Reshaping a minibinder for a halobacterial Mrr-like protein

The starting design is a helical minibinder of 88 residues, and it has no reliably predicted way of sitting on its target, the restriction system protein Mrr-like N-terminal domain-containing protein from Halobacteria.

Target sequence: MILTERGEEYVAGGDYENQPWNVTADQADTLIDLLYEKPFHSDLTYSLVALLESVFELSKNSHPVPRDQVEDWYASKVGKRDSWGERTRTDVVRWLSTYLDELGLLSRVDRQFYITPEGFQLISYVMIDKGKAMIRSQ

Starting design: MTIKEFFEELGDLISYAFGYEDENGSEFVDLFDQVTEHIDEDDYDKLEELLDKLEDKAKNGDDYQDTVDDLIDFLEDVVDEVIDDDDN

Nothing here is measured in a lab: the structures are predictions, and each effect is judged by how a model rates the interface. Every substitution is in the binder, and each mutant is built on and compared with the best design so far, called the reference.

1. What happens with glutamate 9 to methionine and aspartate 52 to arginine? The mutant ranks worse. It gives up a negative charge in both the first and third helices, but the model still cannot place it reliably, so contacts offer no explanation.

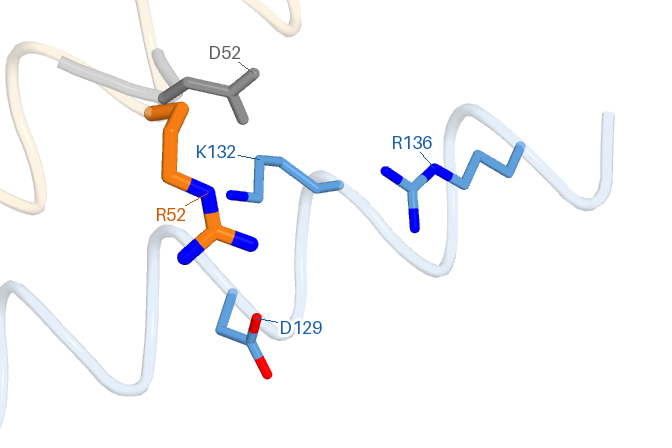
Aspartate 52 to arginine with target Asp129, Lys132 and Arg136, in the close-up colours of gray for the old side chain, orange for the new and blue for the target. The close-ups each come from a single predicted structure, whose polar contacts are dashed; some don't hold up in repeat predictions, and the text doesn't count them.

2. How about phenylalanine 6 to glutamate with leucine 13 to serine? Predicted binding is weaker. Two hydrophobic side chains in the first helix turn polar, which may remove surface suited to burial, though the binder's placement stays uncertain.

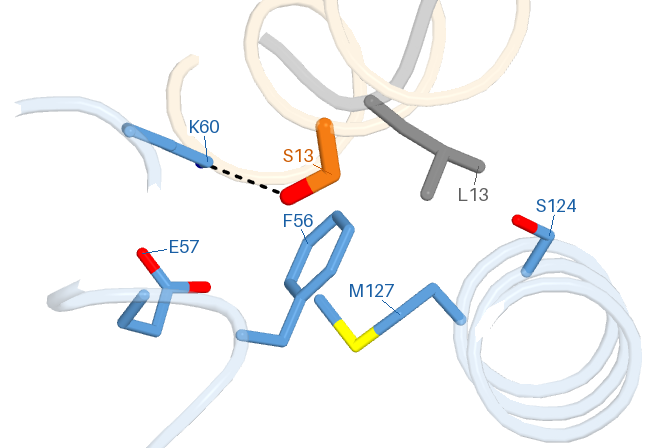
Leucine 13 to serine, with target Phe56, Lys60 and Met127.

3. What do phenylalanine 6 to aspartate and tyrosine 44 to valine do? The pair is predicted to be deleterious. The first and third helices each lose an aromatic ring, and there is no dependable pose to show which loss matters.

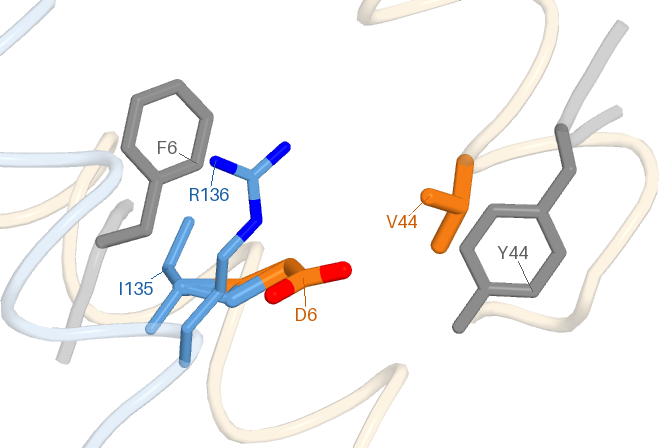
Phenylalanine 6 to aspartate and tyrosine 44 to valine, with target Ile135 and Arg136 and the old binder overlaid on the new pose.

4. How does leucine 10 to tyrosine fare? It ranks worse. This puts a larger, partly polar ring in the first helix, and the binder remains unsettled on the target.

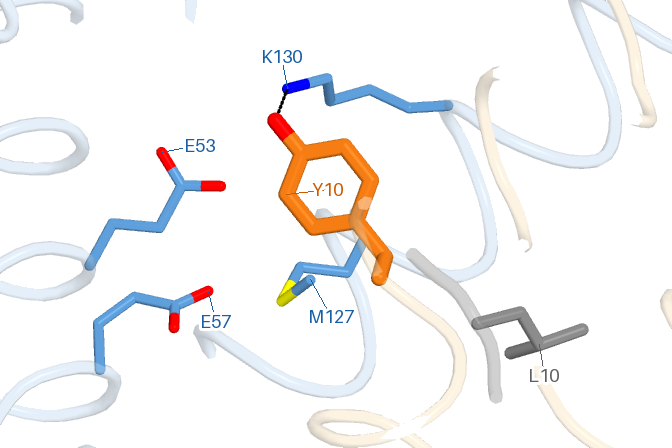
Leucine 10 to tyrosine, with target Glu53, Glu57 and Met127 and the old binder overlaid on the new pose.

5. What about tyrosine 44 to phenylalanine with leucine 51 to glutamine? By the model, this mutant is less likely to bind. The third helix loses a hydroxyl at one site and gains an amide at another, with no trustworthy contacts to interpret.

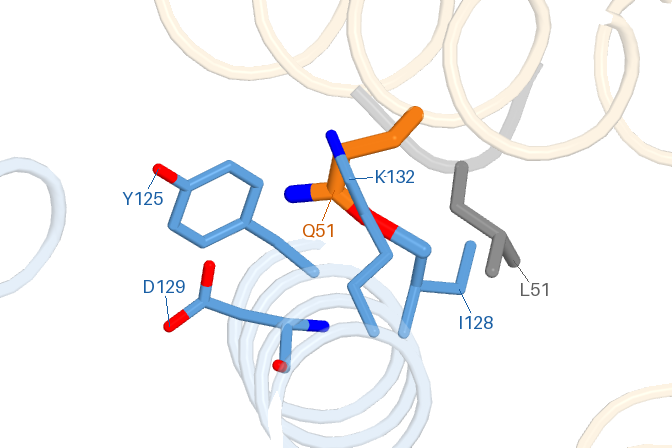
Leucine 51 to glutamine, with target Ile128 and Lys132 and the old binder overlaid on the new pose.

6. And leucine 10 to lysine? Predicted binding weakens, and the pose is again unresolved. Both tyrosine and lysine trail leucine here, suggesting that the position prefers a purely nonpolar side chain. The starting design remains the reference.

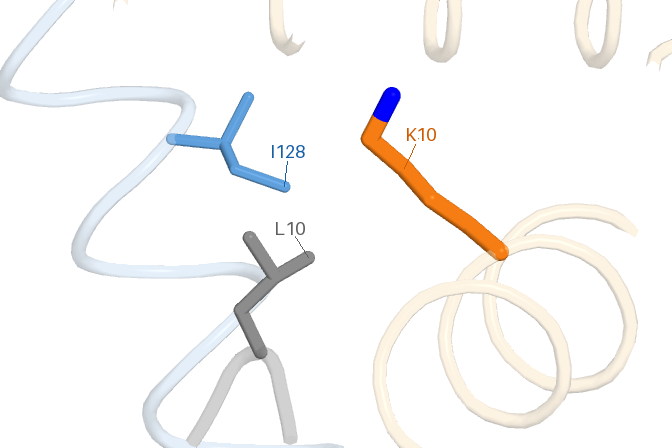
Leucine 10 to lysine, with target Ile128 and the old binder overlaid on the new pose.

7. What comes of methionine 1 to glycine and lysine 59 to arginine? The mutant ranks far better and becomes the reference. The binder now has a well-defined pose. Its Arg59, in the third helix, lies against target Tyr36 and Tyr125 and forms a salt bridge with Glu37, while its terminal Gly1 only grazes target Met134. Arginine's flat, charged tip suits aromatic and acidic neighbours, but neither substitution is tested alone, so the gain belongs to the pair.

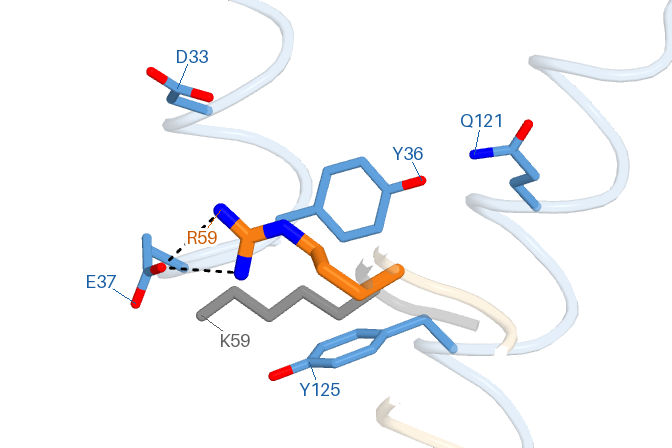
Lysine 59 to arginine, with target Tyr36, Glu37 and Tyr125.

8. Does isoleucine 3 to leucine make a difference? It is predicted to be beneficial and is carried into the reference. In the first helix, Ile3 touches target Met134, Ile135 and Gln138, whereas Leu3 keeps only Gln138. The contacts do not explain the gain, which may reflect leucine's greater tendency to form a helix.

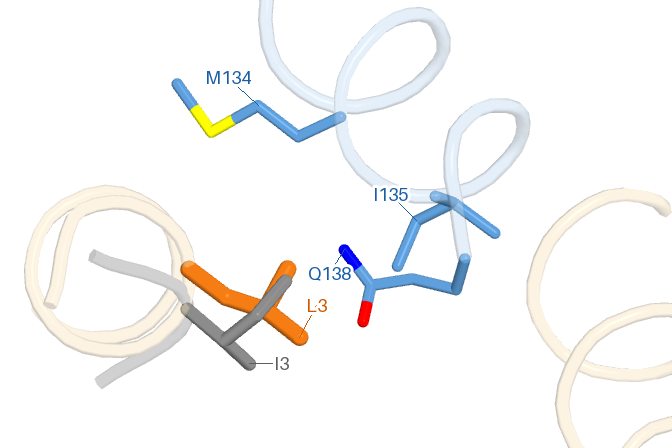
Isoleucine 3 to leucine, with target Met134, Ile135 and Gln138.

9. What follows from leucine 51 to tyrosine and alanine 58 to tryptophan? Predicted binding is much weaker. In the reference's third helix, Leu51 rests against target Ile128 and Lys132, and Ala58 against target Ser124 and Tyr125. With two large rings in their place, the model can no longer seat the binder reliably, perhaps because one or both crowd the interface.

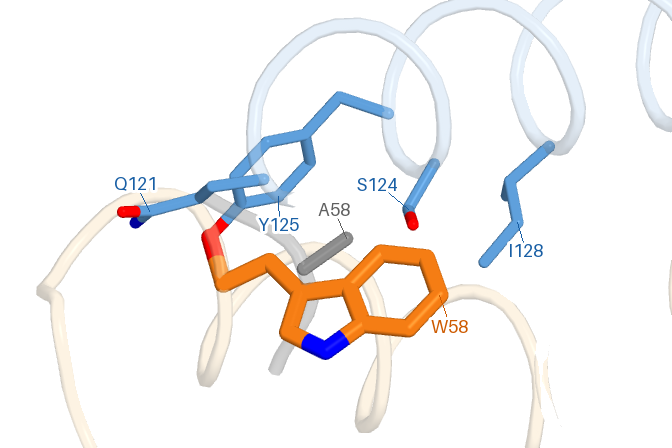
Alanine 58 to tryptophan, with target Ser124, Tyr125 and Ile128.

10. How do aspartate 40 to serine and glutamate 55 to alanine compare with the reference? They rank worse. Loop position 40 has no lasting target contact either way. In the third helix, Ala55 keeps the glutamate's contacts with target Tyr125 and Ile128 and avoids the like charge of Asp129, but gives up the salt bridge to Lys132. Binder Ala58 and Tyr64 also lose contacts. The bridge may be worth more than the repulsion costs, though the substitutions are not separated.

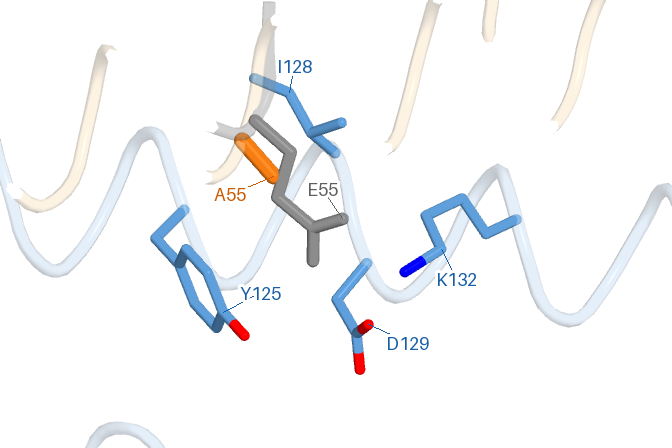
Glutamate 55 to alanine, with target Tyr125, Ile128, Asp129 and Lys132.

11. What is the effect of glutamate 9 to lysine with leucine 13 to tyrosine? The model finds binding less likely. In the first helix, position 9 trades contact with target Met127 for a salt bridge to Glu57. Tyr13 keeps the leucine's target partners, Phe120, Ser124 and Met127, and adds Phe56 and Ile123. These mostly favorable-looking changes leave the decline unexplained.

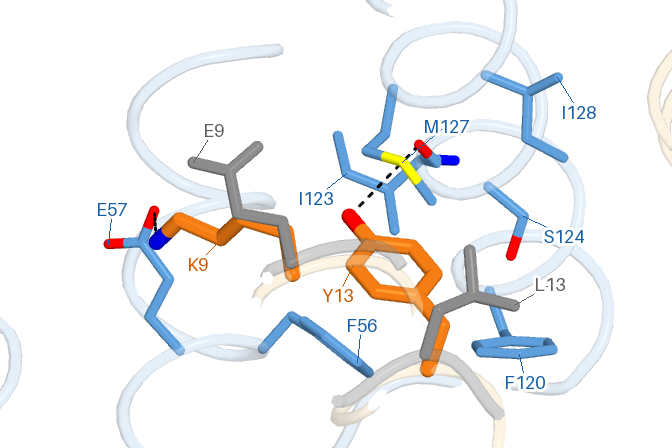
Leucine 13 to tyrosine and glutamate 9 to lysine, with target Phe56, Glu57, Phe120 and Met127.

12. Where does alanine 17 to tyrosine land? It ranks worse. The first helix's Ala17 touches target Phe120, and the tyrosine adds Phe56 and a hydrogen bond to Ser59. However, binder Tyr16 loses target Phe56, and binder Tyr64 loses its hydrogen bond to target Ser124. The ring seems to gain contacts at the expense of other residues.

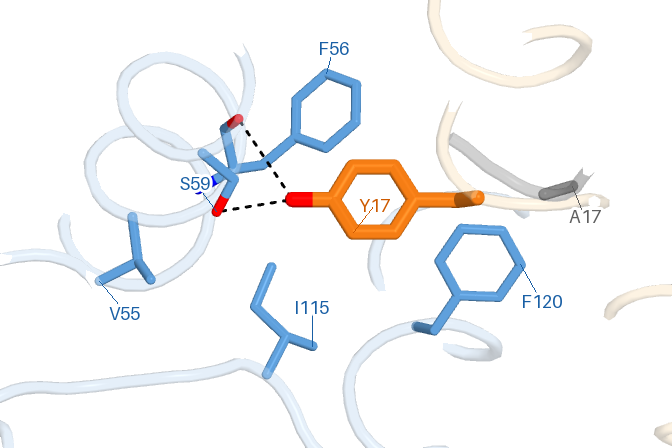
Alanine 17 to tyrosine, with target Phe56, Ser59 and Phe120.

13. And alanine 17 to isoleucine? This is predicted to be strongly deleterious. Ile17 still meets target Phe120, but binder Leu13 and Tyr64 both lose that ring, and new contacts elsewhere do not compensate. Both replacements suggest that small alanine fits best. Isoleucine may do worse than the larger tyrosine because it branches close to the backbone.

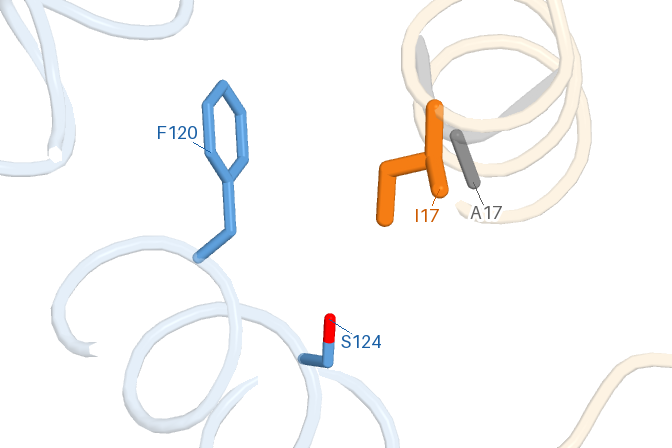
Alanine 17 to isoleucine, with target Phe120 and Ser124.

14. How does leucine 13 to tyrosine fare alongside leucine 47 to isoleucine? The mutant ranks far worse. Tyr13 reaches target Phe56 and Ile123 but this time loses Phe120, as does binder Tyr64. In the third helix, Ile47 keeps the leucine's contact with target Ile135, while binder Glu55 loses target Ile128. Packing may be disturbed along both helices, and neither substitution can be singled out.

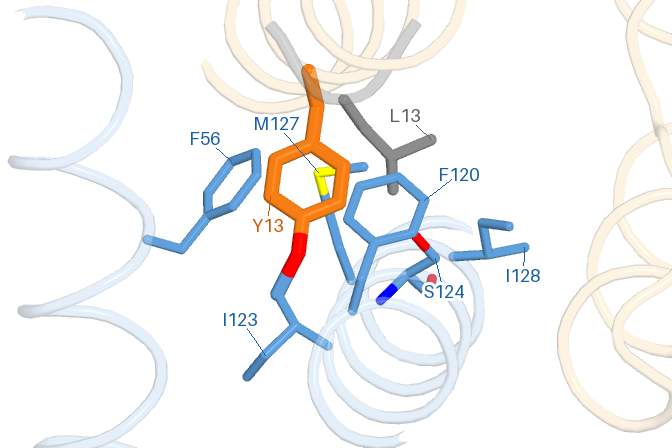
Leucine 13 to tyrosine, with target Phe56, Phe120, Ile123 and Met127.

15. What does phenylalanine 6 to tyrosine do? Predicted binding falls sharply. The ring stays against target Gly131 and Met134, and its new hydroxyl forms a hydrogen bond to the backbone of target Met127. The contacts alone do not explain the drop, but burying a polar group here may cost more than the bond returns.

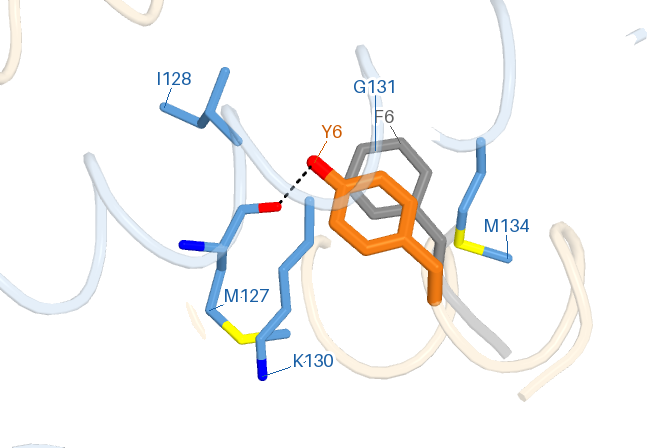
Phenylalanine 6 to tyrosine, with target Met127, Gly131 and Met134.

16. What about arginine 59 to asparagine with asparagine 60 to histidine? By the model, the mutant is far less likely to bind. Asn59 retains the arginine's contact with target Tyr125 and its backbone hydrogen bond to Gln121, but no longer reaches Tyr36. Position 60 only brushes target Gln121 before and after. Arginine's lost reach is a plausible cause, although the histidine may contribute.

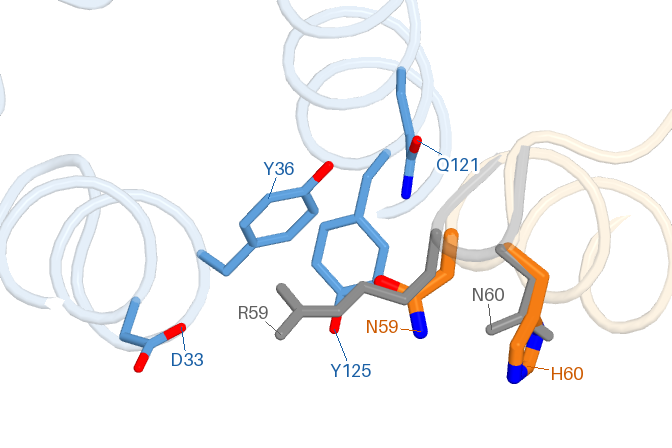
Arginine 59 to asparagine and asparagine 60 to histidine, with target Tyr36, Gln121 and Tyr125.

17. How does leucine 54 to methionine turn out? It ranks worse. Either side chain meets target Ile128 from the third helix, but with methionine, binder Glu55 loses target Ile128 and binder Tyr64 loses target Phe120. The more flexible chain may support the surrounding packing less well.

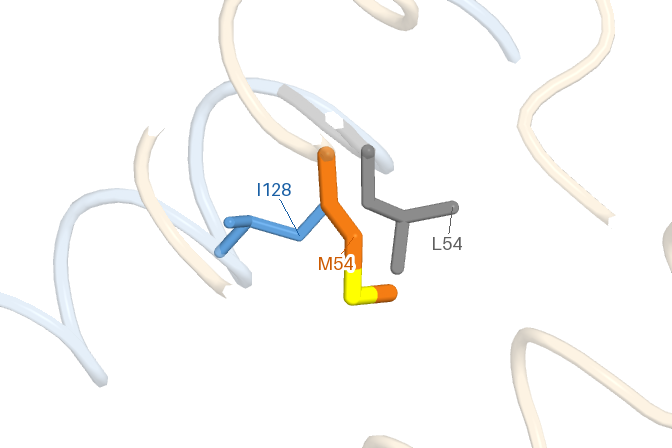
Leucine 54 to methionine, with target Ile128.

18. What results from phenylalanine 6 to arginine and alanine 58 to leucine? The combination is predicted to be deleterious. Arg6 keeps target Met134 but loses Gly131 and brings a positive charge near Lys130. Leu58 keeps target Ser124 but loses Tyr125, and several contacts shift elsewhere. Repulsion, poorer fit or both could be responsible.

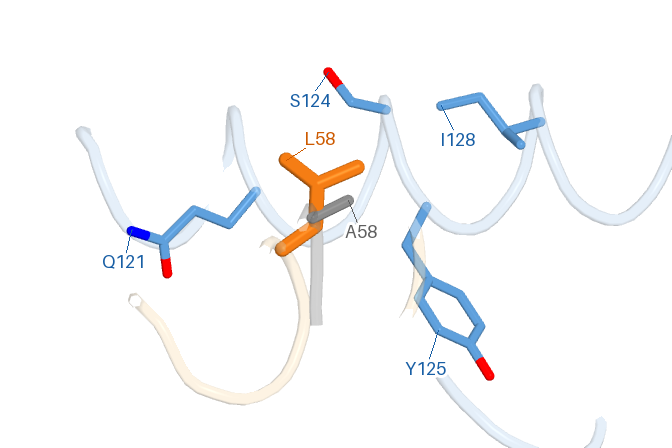
Alanine 58 to leucine, with target Gln121, Ser124, Tyr125 and Ile128.

19. What happens when leucine 13 to tyrosine is paired with alanine 58 to valine? Predicted binding is much stronger, and this mutant becomes the reference. Tyr13 spans target Phe56, Phe120, Ile123, Ser124 and Met127. Val58 keeps the alanine's contacts with target Ser124 and Tyr125 and adds Ile128 and Gln121, including a backbone hydrogen bond to the latter. Binder Glu9 and Tyr64 lose contacts, while Leu3 and Phe6 gain some. Tyr13 also appears in two lower-ranked mutants, so a snug fit by valine may be important, but neither substitution is tested alone.

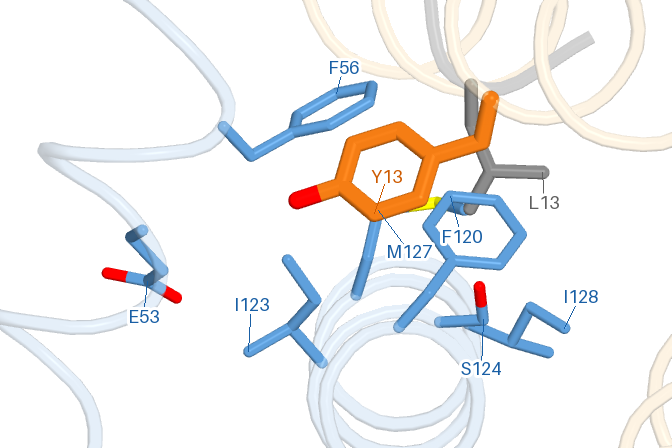
Leucine 13 to tyrosine, with target Phe56, Phe120, Ile123, Ser124 and Met127.

That mutant is the best design overall, ranking far above the start with a confidently predicted interface. It carries methionine 1 to glycine, isoleucine 3 to leucine, leucine 13 to tyrosine, alanine 58 to valine and lysine 59 to arginine.

Final design: GTLKEFFEELGDYISYAFGYEDENGSEFVDLFDQVTEHIDEDDYDKLEELLDKLEDKVRNGDDYQDTVDDLIDFLEDVVDEVIDDDDN

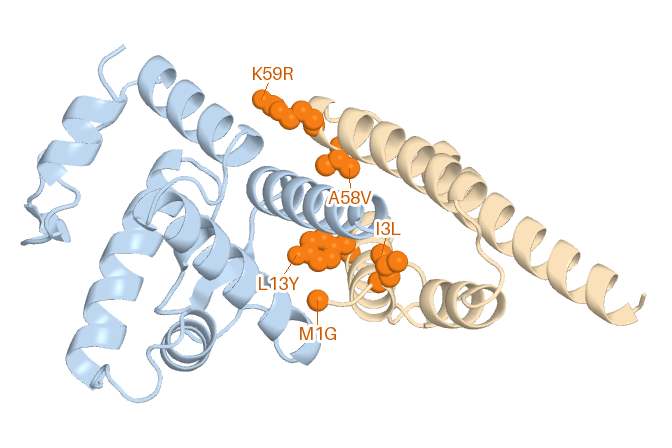
The final complex, with the target in pale blue, the binder in pale orange and the side chains that differ from the start as orange spheres.

For this target, the predictions favor two helices laid along the stretch from its Phe120 to Gln138. The binder's first helix supplies mostly hydrophobic side chains: Leu3, Phe6 and Leu10 cover the area around target Met127 and Met134, while Tyr13, Tyr16 and a small Ala17 gather around target Phe120. In the third helix, Tyr44, Leu47, Leu51 and Leu54 cover target Ile135 and Ile128, and compact Val58, favored together with Tyr13, sits against target Ser124 and Tyr125.

Charged residues complete the modelled interface. Binder Asp12 pairs with target Lys60, binder Glu48 with target Arg136, and binder Asp52 and Glu55 with target Lys132. The binder's long Arg59 reaches target Tyr36 and Tyr125.

The predictions argue against polar groups at binder positions 6 and 10, enlarging Ala17, and methionine at 54. With less certainty, since these changes come in pairs, they also disfavor large rings at 51 and 58 and shorter side chains at 55 and 59. Extra contacts alone are a poor guide, as several mutants add them and still rank worse.